Nanobody mutations against a Flavobacteriales UPF0102 protein

A lysine on one of the target's helices offers a binder two things: a long hydrocarbon stem and a positively charged tip. It belongs to the UPF0102 protein DCX00_09565 from Flavobacteriales, whose sequence here may represent just one domain. None of these nanobodies has been made or assayed, so all structures and binding effects are computed predictions.

Target: MRTTKRGLWGEGLAAKYLQSSGYTIVERNWRWRKLEIDLIARLHDEWVFIEVKTRKKGYLASALEAVDLHKQQRIIEASHHFIRRLSKPPMSIRFDIVCVEFDAVGSRIQHIPDAFISLP

Starting nanobody: QVQLQESGGGLVQAGGSLRLSCAASGSIGTIIFHGWYRQAPGKQRELLASIFSSGLTNYADSVKDRFTISRDNAKNTVYLQINSLKPEDTAVYYCNSLVLSGDGYLQEYWGQGTQVTVSS

Predicted starting complex, target first:
């Protein structure tokens, strides 16, 4: 397993894991101006906006840290700009965190669905 | 531990077809992803087709109307049907798998490759 360029590798692994669980990956590294969303996916009629965190095993506390409030607000703002480009409004949206822990042997995925919510 | 063995390569005339097989053997775990890659001399390895445990499949644009990935779970074997072959399809074809163990670890495995040579 390549450990260089850890963020890109981690996003790829998260995407493959989600696809194995029935998600369709719609966008990767989607940008609007200075805003970015790591992965945008669908599960049934739900749009899922995903922040991927990649950490070396043994740094569990840092891997479990919540996305701070400012980052949450930026992801939510980005999602609204993405949604406006859709041909029909989404039935529901969801914000997830996927943490990728790695070591010399392999990787572990920690998927936290509904990690934060969009407020009116 | 998983071992992957490709077979079915060989020499074929342009316009012909081959069916590549990738048999997985070895240890306990759930194969969540199979990918077929190829590498021509002097080029980077490229992903051609993938199948996820969810049943989702993806294809590279360069091959999507000519190649078909399929899976036989009873035999732990993945197939790549490669039709309408062109000389530019000449390459070593590699099977790839991601395996999820019961303790949540993901491990990547590669086969040794099988040569496909397309004569004009």
């Amino acid at each position: 397993m390549r450990t260089t360029k850890r963020g890109l590798w981690g996003e790829g692994l998260a995407a493959k894991y989600l696809q194995s669980s029935g998600y369709t990956i719609v966008e990767r590294n989607w940008r609007w101006r200075k805003l970015e969303i790591d992965l945008i996916a669908r599960l049934h009629d739900e749009w899922v906006f995903i922040e991927v965190k990649t950490r070396k095993k043994g740094y569990l506390a840092s891997a479990l840290e919540a996305v701070d409030l400012h980052k949450q607000q930026r992801i939510i703002e980005a999602s609204h700009h993405f949604i406006r480009r859709l041909s029909k409004p989404p039935m529901s949206i969801r914000f997830d965190i996927v943490c990728v822990e790695f070591d010399a042997v392999g990787s572990r995925i920690q998927h936290i669905p509904d990690a934060f919510i969009s407020l009116p | 531990q998983v071992q992957l063995q490709e077979s079915g390569g060989g020499l074929v005339q342009a316009g012909g077809s081959l069916r590549l097989s990738c048999a997985a053997s070895g240890s306990i775990g759930t194969i969540i992803f199979h990918g077929w890659y190829r590498q021509a001399p002097g080029k980077q390895r490229e992903l051609l087709a993938s199948i996820f445990s969810s049943g989702l499949t993806n294809y590279a644009d360069s091959v999507k109307d000519r190649f078909t990935i399929s899976r036989d779970n009873a035999k732990n074997t993945v197939y790549l049907q490669i039709n309408s072959l062109k000389p530019e399809d000449t390459a070593v074809y590699y099977c790839n798998s991601l395996v999820l163990s019961g303790d949540g670890y993901l491990q990547e495995y590669w086969g040794q490759g099988t040569q496909v040579t397309v004569s004009s």

Numbering runs sequentially along each chain, without an antibody scheme. The lysine is target K16, with L13, Y17, Q19 and S20 as helical neighbours, and the site extends to a loop and strand spanning V105 to I109. The nanobody's CDR1 and CDR2 loops meet the helix, while CDR3 reaches both helix and strand. Mutations are always in the nanobody, and each design is compared with its parent, the best design up to that point.

1. What does F52W+L106G do? F52 in CDR2 rests against target K16, Q19 and S20. L106 in CDR3 touches target L13 and I109 and forms a backbone hydrogen bond with target S107. The pair is predicted to impair binding severely, and no reliable pose emerges. Glycine gives up a side chain linking helix and strand, and tryptophan may crowd the helix, so either could be responsible.

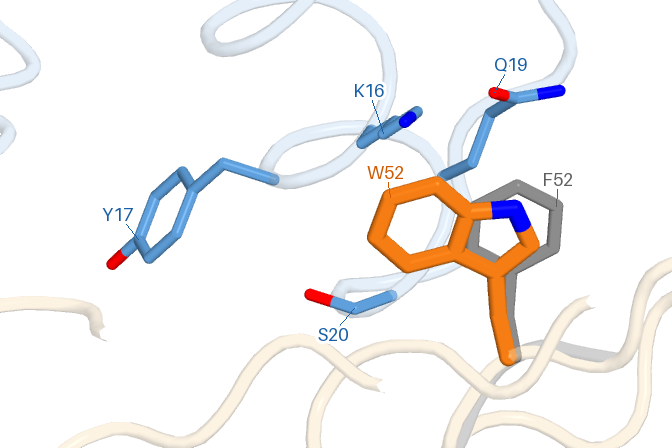
F52W overlaid on the parent's pose near target K16, Y17, Q19 and S20, with the old side chain gray, the new one orange and target residues blue. Throughout, dashed lines are the polar contacts of just the one model drawn; the description keeps to bonds found in a majority of the models.

2. How does I32W+G104E+L106Q fare? I32 in CDR1 lies on target Y17 and S20, G104 in CDR3 grazes target S107 to I109, and L106 bridges target L13 and I109. The design is far inferior by the score, with no dependable placement on the target. A polar glutamine between two hydrophobic residues is one plausible cause, though the added bulk at 32 and 104 may also matter.

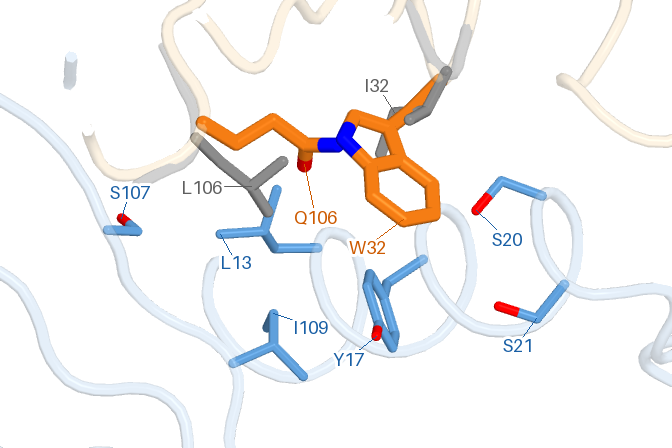
L106Q and I32W overlaid on the parent's pose, with target L13, Y17, S20 and I109.

3. What comes of S54D+L106P+E108D? S54 in CDR2 brushes target Q19 and S20, L106 pairs its backbone with target S107, and E108 in CDR3 has no lasting contact. The modelled interaction gets much weaker, and the pose becomes uncertain. Proline lacks a backbone NH and could disrupt the pairing with the strand, but its effect is not isolated.

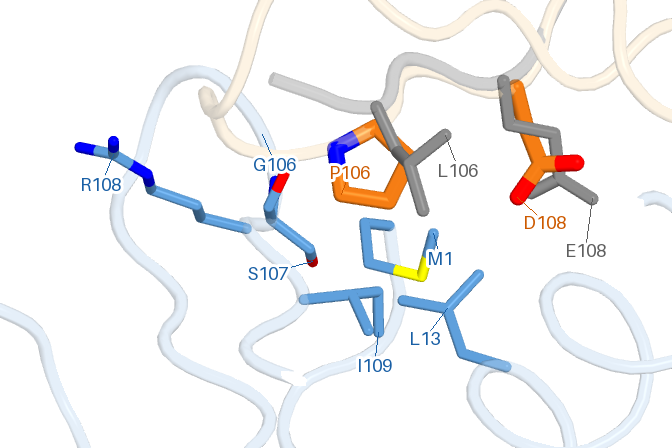
L106P and E108D overlaid on the parent's pose, with target L13, S107, R108 and I109.

4. How does CDR3 respond to L98F+L100F+G104W? L98 sits against target L13 and K16, L100 only skims target Y17, and G104 lies lightly along the target strand. These mutations are expected to hurt badly, leaving no trustworthy model of the complex. Three new aromatic side chains may be more than this loop can accommodate.

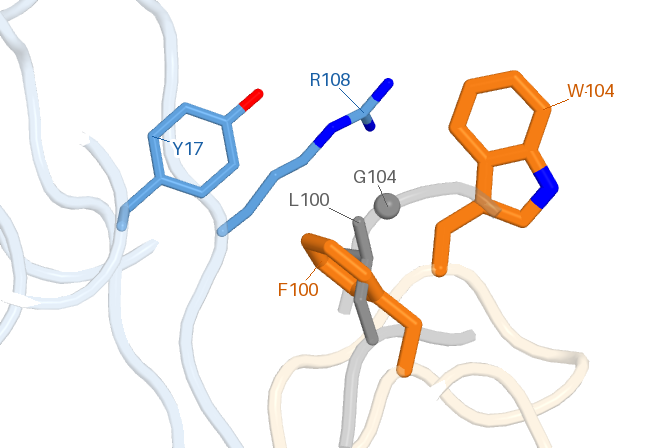
G104W and L100F overlaid on the parent's pose, with target Y17 and R108.

5. What is the effect of F33Y? F33 in CDR1 lies against target K16. The added hydroxyl is predicted to improve binding, and this design becomes the parent. Y33 still rests on K16 and gains no new partner, so the contacts leave the benefit unexplained. Tyrosine may simply keep the ring against the lysine while giving it a more polar edge.

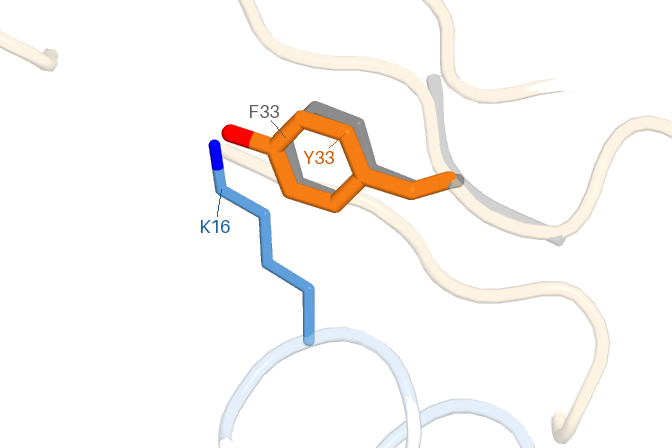
F33Y beside target K16.

6. What happens with L98Q? The CDR3 leucine covers target L13 and K16. With glutamine in its place, the design is greatly inferior by the score and has no convincing pose. Since this is the only mutation, the loss belongs to position 98. Placing an amide against a leucine and the stem of a lysine probably spoils a hydrophobic patch.

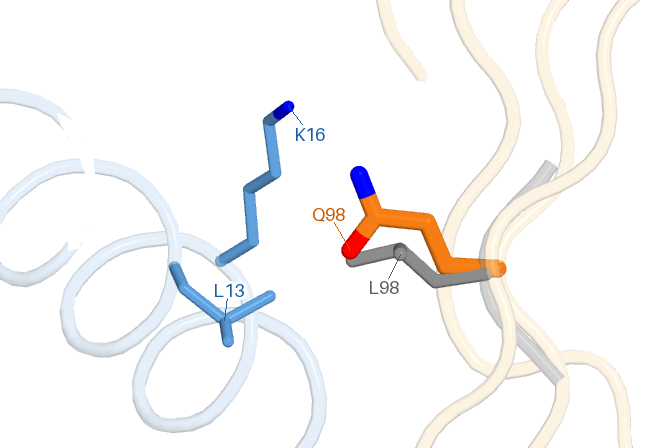
L98Q overlaid on the parent's pose, with target L13 and K16.

7. Where does Y33M lead? The CDR1 tyrosine leans on target K16, and methionine offers a flexible chain in place of its ring. The modelled interaction gets weaker. M33 still reaches K16, while nanobody Y105 leaves target R108, touches target S107 and hydrogen-bonds to the backbone of target G106. A flat, rigid ring likely suits the lysine better.

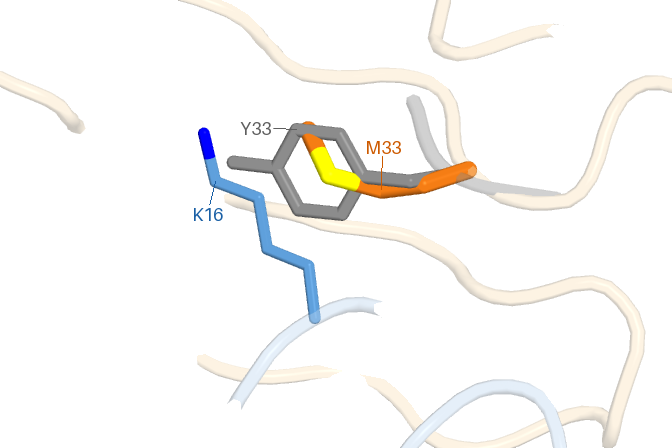
Y33M beside target K16.

8. What about I32V+L56F+Y105W? I32 contacts target Y17 and S20, and L56 in CDR2 touches target Q19. Y105 in CDR3 lies across target D103, V105, G106 and R108, with a hydrogen bond to that aspartate. A large impairment of binding is predicted, and the nanobody cannot be placed reliably. The larger side chains may fit poorly or valine may cover too little, and the design cannot distinguish these causes.

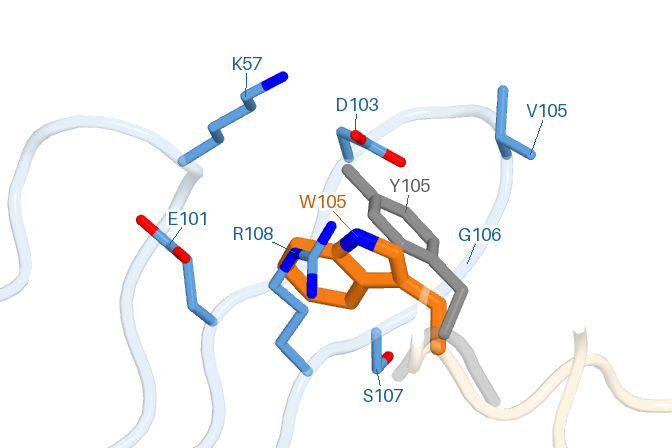
Y105W overlaid on the parent's pose, with target D103, V105, G106 and R108.

9. What changes with S54A? In the present parent, this CDR2 serine hydrogen-bonds to the backbone of target Q19 and touches target S20. Removing its hydroxyl is expected to hurt. A54 makes only glancing contact with target Q19, S20 and G22. Elsewhere, nanobody L100 settles on target Y17, nanobody D103 forms a salt bridge with target R108, and Y105 bonds to the target G106 backbone. These gains apparently fail to offset the lost bond at the helix end.

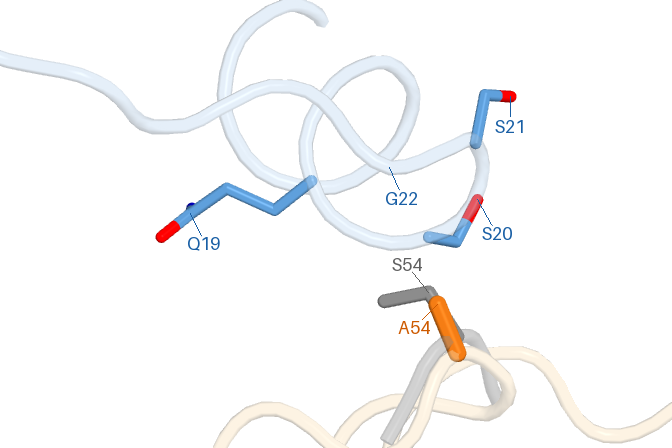
A close view of S54A with target Q19, S20 and G22.

10. How does L56F+Y105R+Q107S compare? L56 rests on target Q19, Y105 spans target D103, V105, G106 and R108, and Q107 in CDR3 hardly reaches target V105 and G106. By the score this design is far inferior, and its pose is unresolved. Arginine would bring a positive charge near target R108, which could be unfavorable. L56F also appears in design 8, making it another suspect.

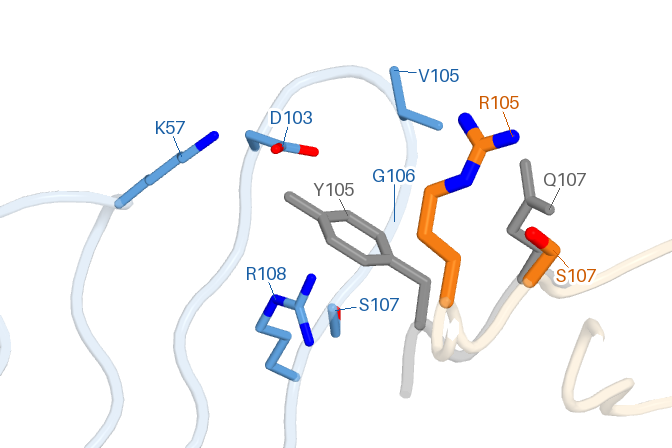
Y105R and Q107S overlaid on the parent's pose, with target D103, V105, G106 and R108.

11. What follows from L56I+D103E+E108P? L56 touches target Q19, nanobody D103 has a backbone hydrogen bond with target R108, and E108 just grazes target K16. The modelled interaction weakens sharply, with no credible pose. The first two mutations are chemically mild, which casts suspicion on proline distorting CDR3, although the contacts cannot settle the matter.

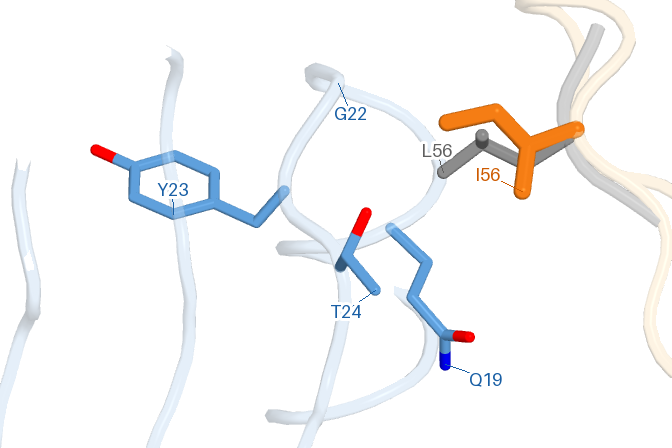
L56I overlaid on the parent's pose, with target Q19, G22, Y23 and T24.

12. What does F52Y+L106I bring? F52 covers target K16, Q19 and S20, while L106 touches target L13 and I109 and pairs with the target S107 backbone. Together the mutations are expected to help, and both pass into the new parent. All those contacts survive. Y52 adds a hydrogen bond to target Q19, I106 also reaches target Y17, and Y105 gains target S107. Either mutation could account for the benefit, as each extends an existing fit with little change in size.

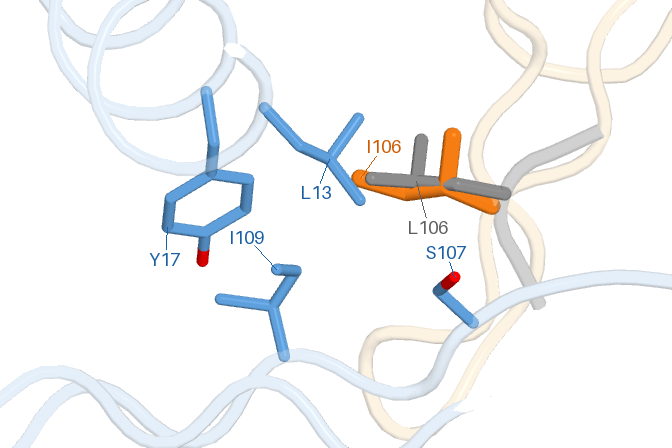
L106I among target L13, Y17, S107 and I109.

13. How does I32L+G104Y turn out? I32 now rests on target S20, and G104 forms a backbone hydrogen bond with target I109. The result is inferior by the score. L32 keeps its contact, and Y104 keeps the bond while leaning on target R108. However, nanobody D103 loses its backbone bond with R108, and I106 loses target L13. A side chain at 104 may nudge CDR3 out of place, though I32L could contribute.

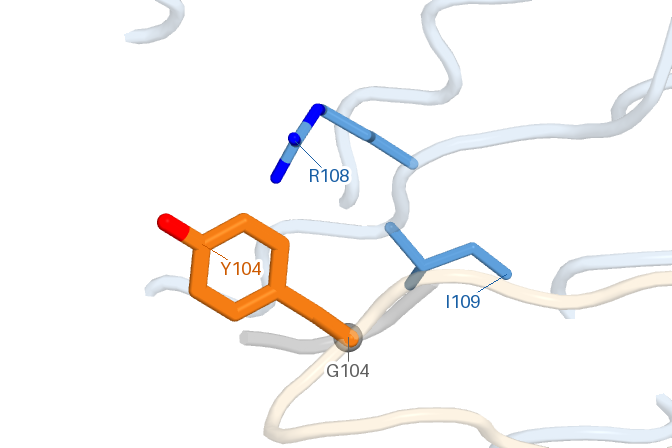
G104Y beside target R108 and I109.

14. What results from Y33E+Y52P+I106V? Y33 lies on target K16, Y52 covers target K16, Q19 and S20, and I106 reaches target L13, Y17 and I109. The combination is predicted to impair binding. E33 forms a salt bridge with K16, and I32 also touches that lysine, but P52 has no stable contact and nanobody S53, S54 and L56 lose contacts with the helix. V106 retains only target I109 and the S107 backbone bond. The lost coverage probably outweighs any benefit from the charge pair.

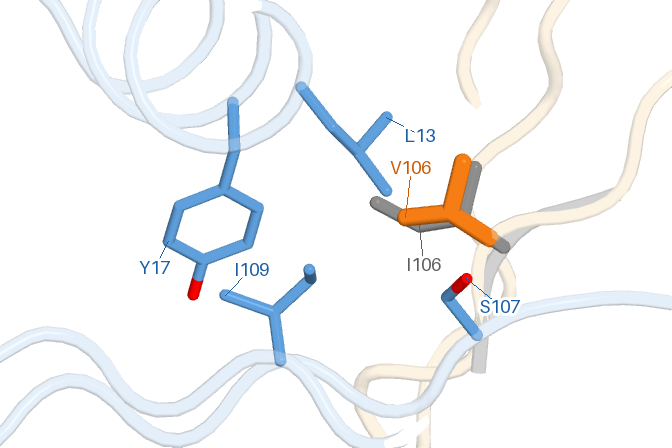
I106V with target L13, Y17, S107 and I109.

15. What does Y33K do? It replaces the CDR1 ring that rests on target K16 with another lysine. The modelled interaction becomes far weaker, and no pose can be trusted. Losing the ring and setting two positive charges side by side would explain why this mutation fares so much worse than the neutral methionine.

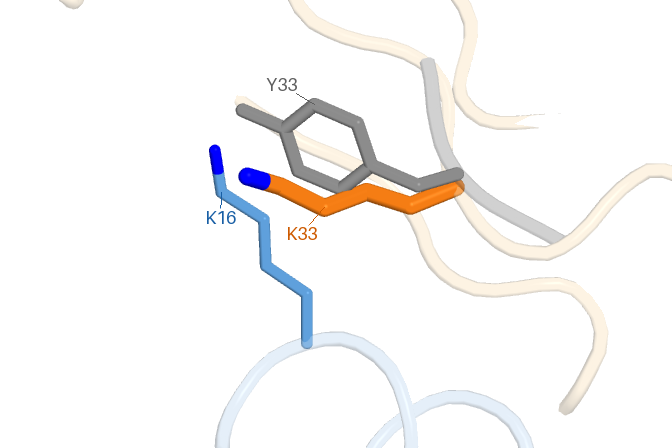
Y33K overlaid on the parent's pose beside target K16.

16. What is the effect of G104V? The CDR3 glycine is bonded, backbone to backbone, with target I109. Valine here is expected to hurt. It preserves that bond and touches target R108, yet nanobody D103 loses its backbone bond with R108, as in design 13, and Y105 loses its hydrogen bond to target D103. Glycine probably permits a loop shape that larger residues disturb.

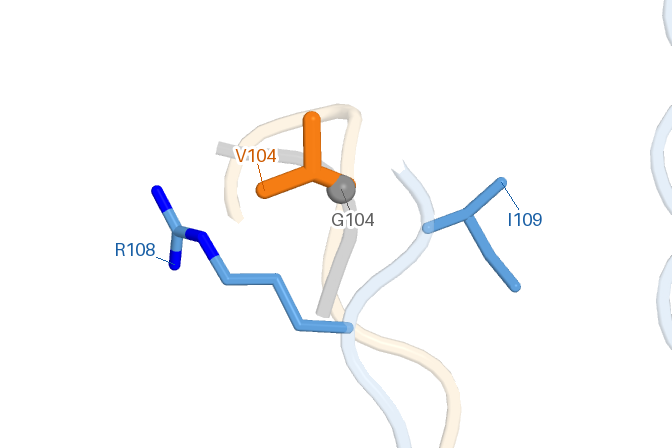
G104V against target R108 and I109.

17. How does H34N+T57I+Y105F fare? H34 in CDR1 and T57 in CDR2 make no persistent target contact. Y105 lies on target D103, G106, S107 and R108, hydrogen-bonding to the aspartate and the G106 backbone. The design is superior by the score, and all three mutations are kept. F105 gives up those hydrogen bonds and covers target V105 through R108, while nanobody Q107 trades side-on contact with V105 for a bond to its backbone. The ring may seat better without its hydroxyl, but N34 and I57, still clear of the target, could act indirectly.

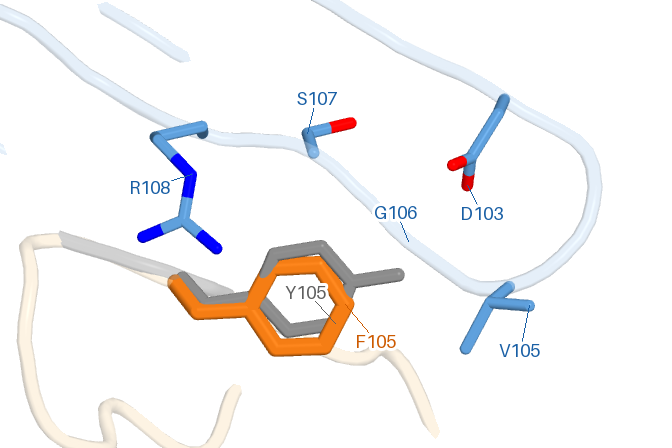
Y105F with target D103, V105, G106, S107 and R108.

Design 17 is the best overall, carrying F33Y+H34N+F52Y+T57I+Y105F+L106I. It is far superior to the starting nanobody by the score, and its interface is predicted with confidence.

Final nanobody: QVQLQESGGGLVQAGGSLRLSCAASGSIGTIIYNGWYRQAPGKQRELLASIYSSGLINYADSVKDRFTISRDNAKNTVYLQINSLKPEDTAVYYCNSLVLSGDGFIQEYWGQGTQVTVSS

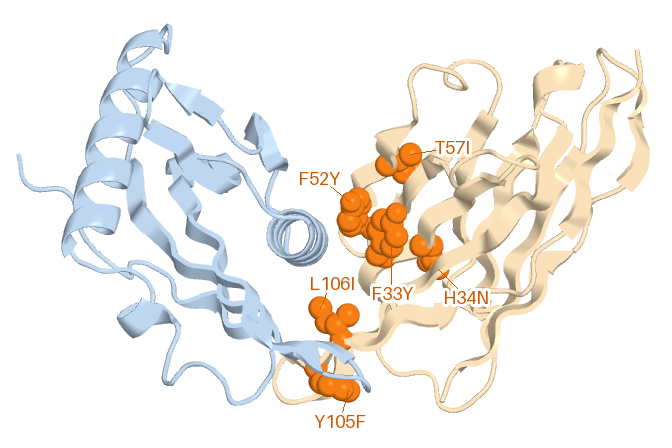
The whole final complex, with the target pale blue, the nanobody pale orange and the side chains that differ from the start as orange spheres.

What does this target want from a binder? On the helix, the predictions favor an aromatic ring at nanobody position 33, preferably tyrosine, against target K16, and a hydrophobic leucine at 98 over target L13 and K16. They also favor a small hydroxyl-bearing residue at 54 to bond with the target Q19 backbone. Tyrosine at 52 covers target K16, Q19 and S20 and bonds to Q19, although its advantage over phenylalanine is seen only alongside L106I.

Along the target strand, the predictions favor backbone hydrogen bonds from nanobody positions 103, 104 and 106, with glycine at 104. The best design places phenylalanine at 105 over target V105 to R108 and isoleucine at 106 between the helix and target I109, both adopted together with other mutations.

The single mutations argue against a positive charge or a flexible chain at 33, a polar amide at 98, loss of the hydroxyl at 54 and a branched side chain at 104. With less certainty, the combinations argue against proline at 52, shrinking 106 or making it polar, and crowding CDR3 with extra rings. The predictions favor small refinements that preserve both the packing on the helix and the backbone pairing with the strand.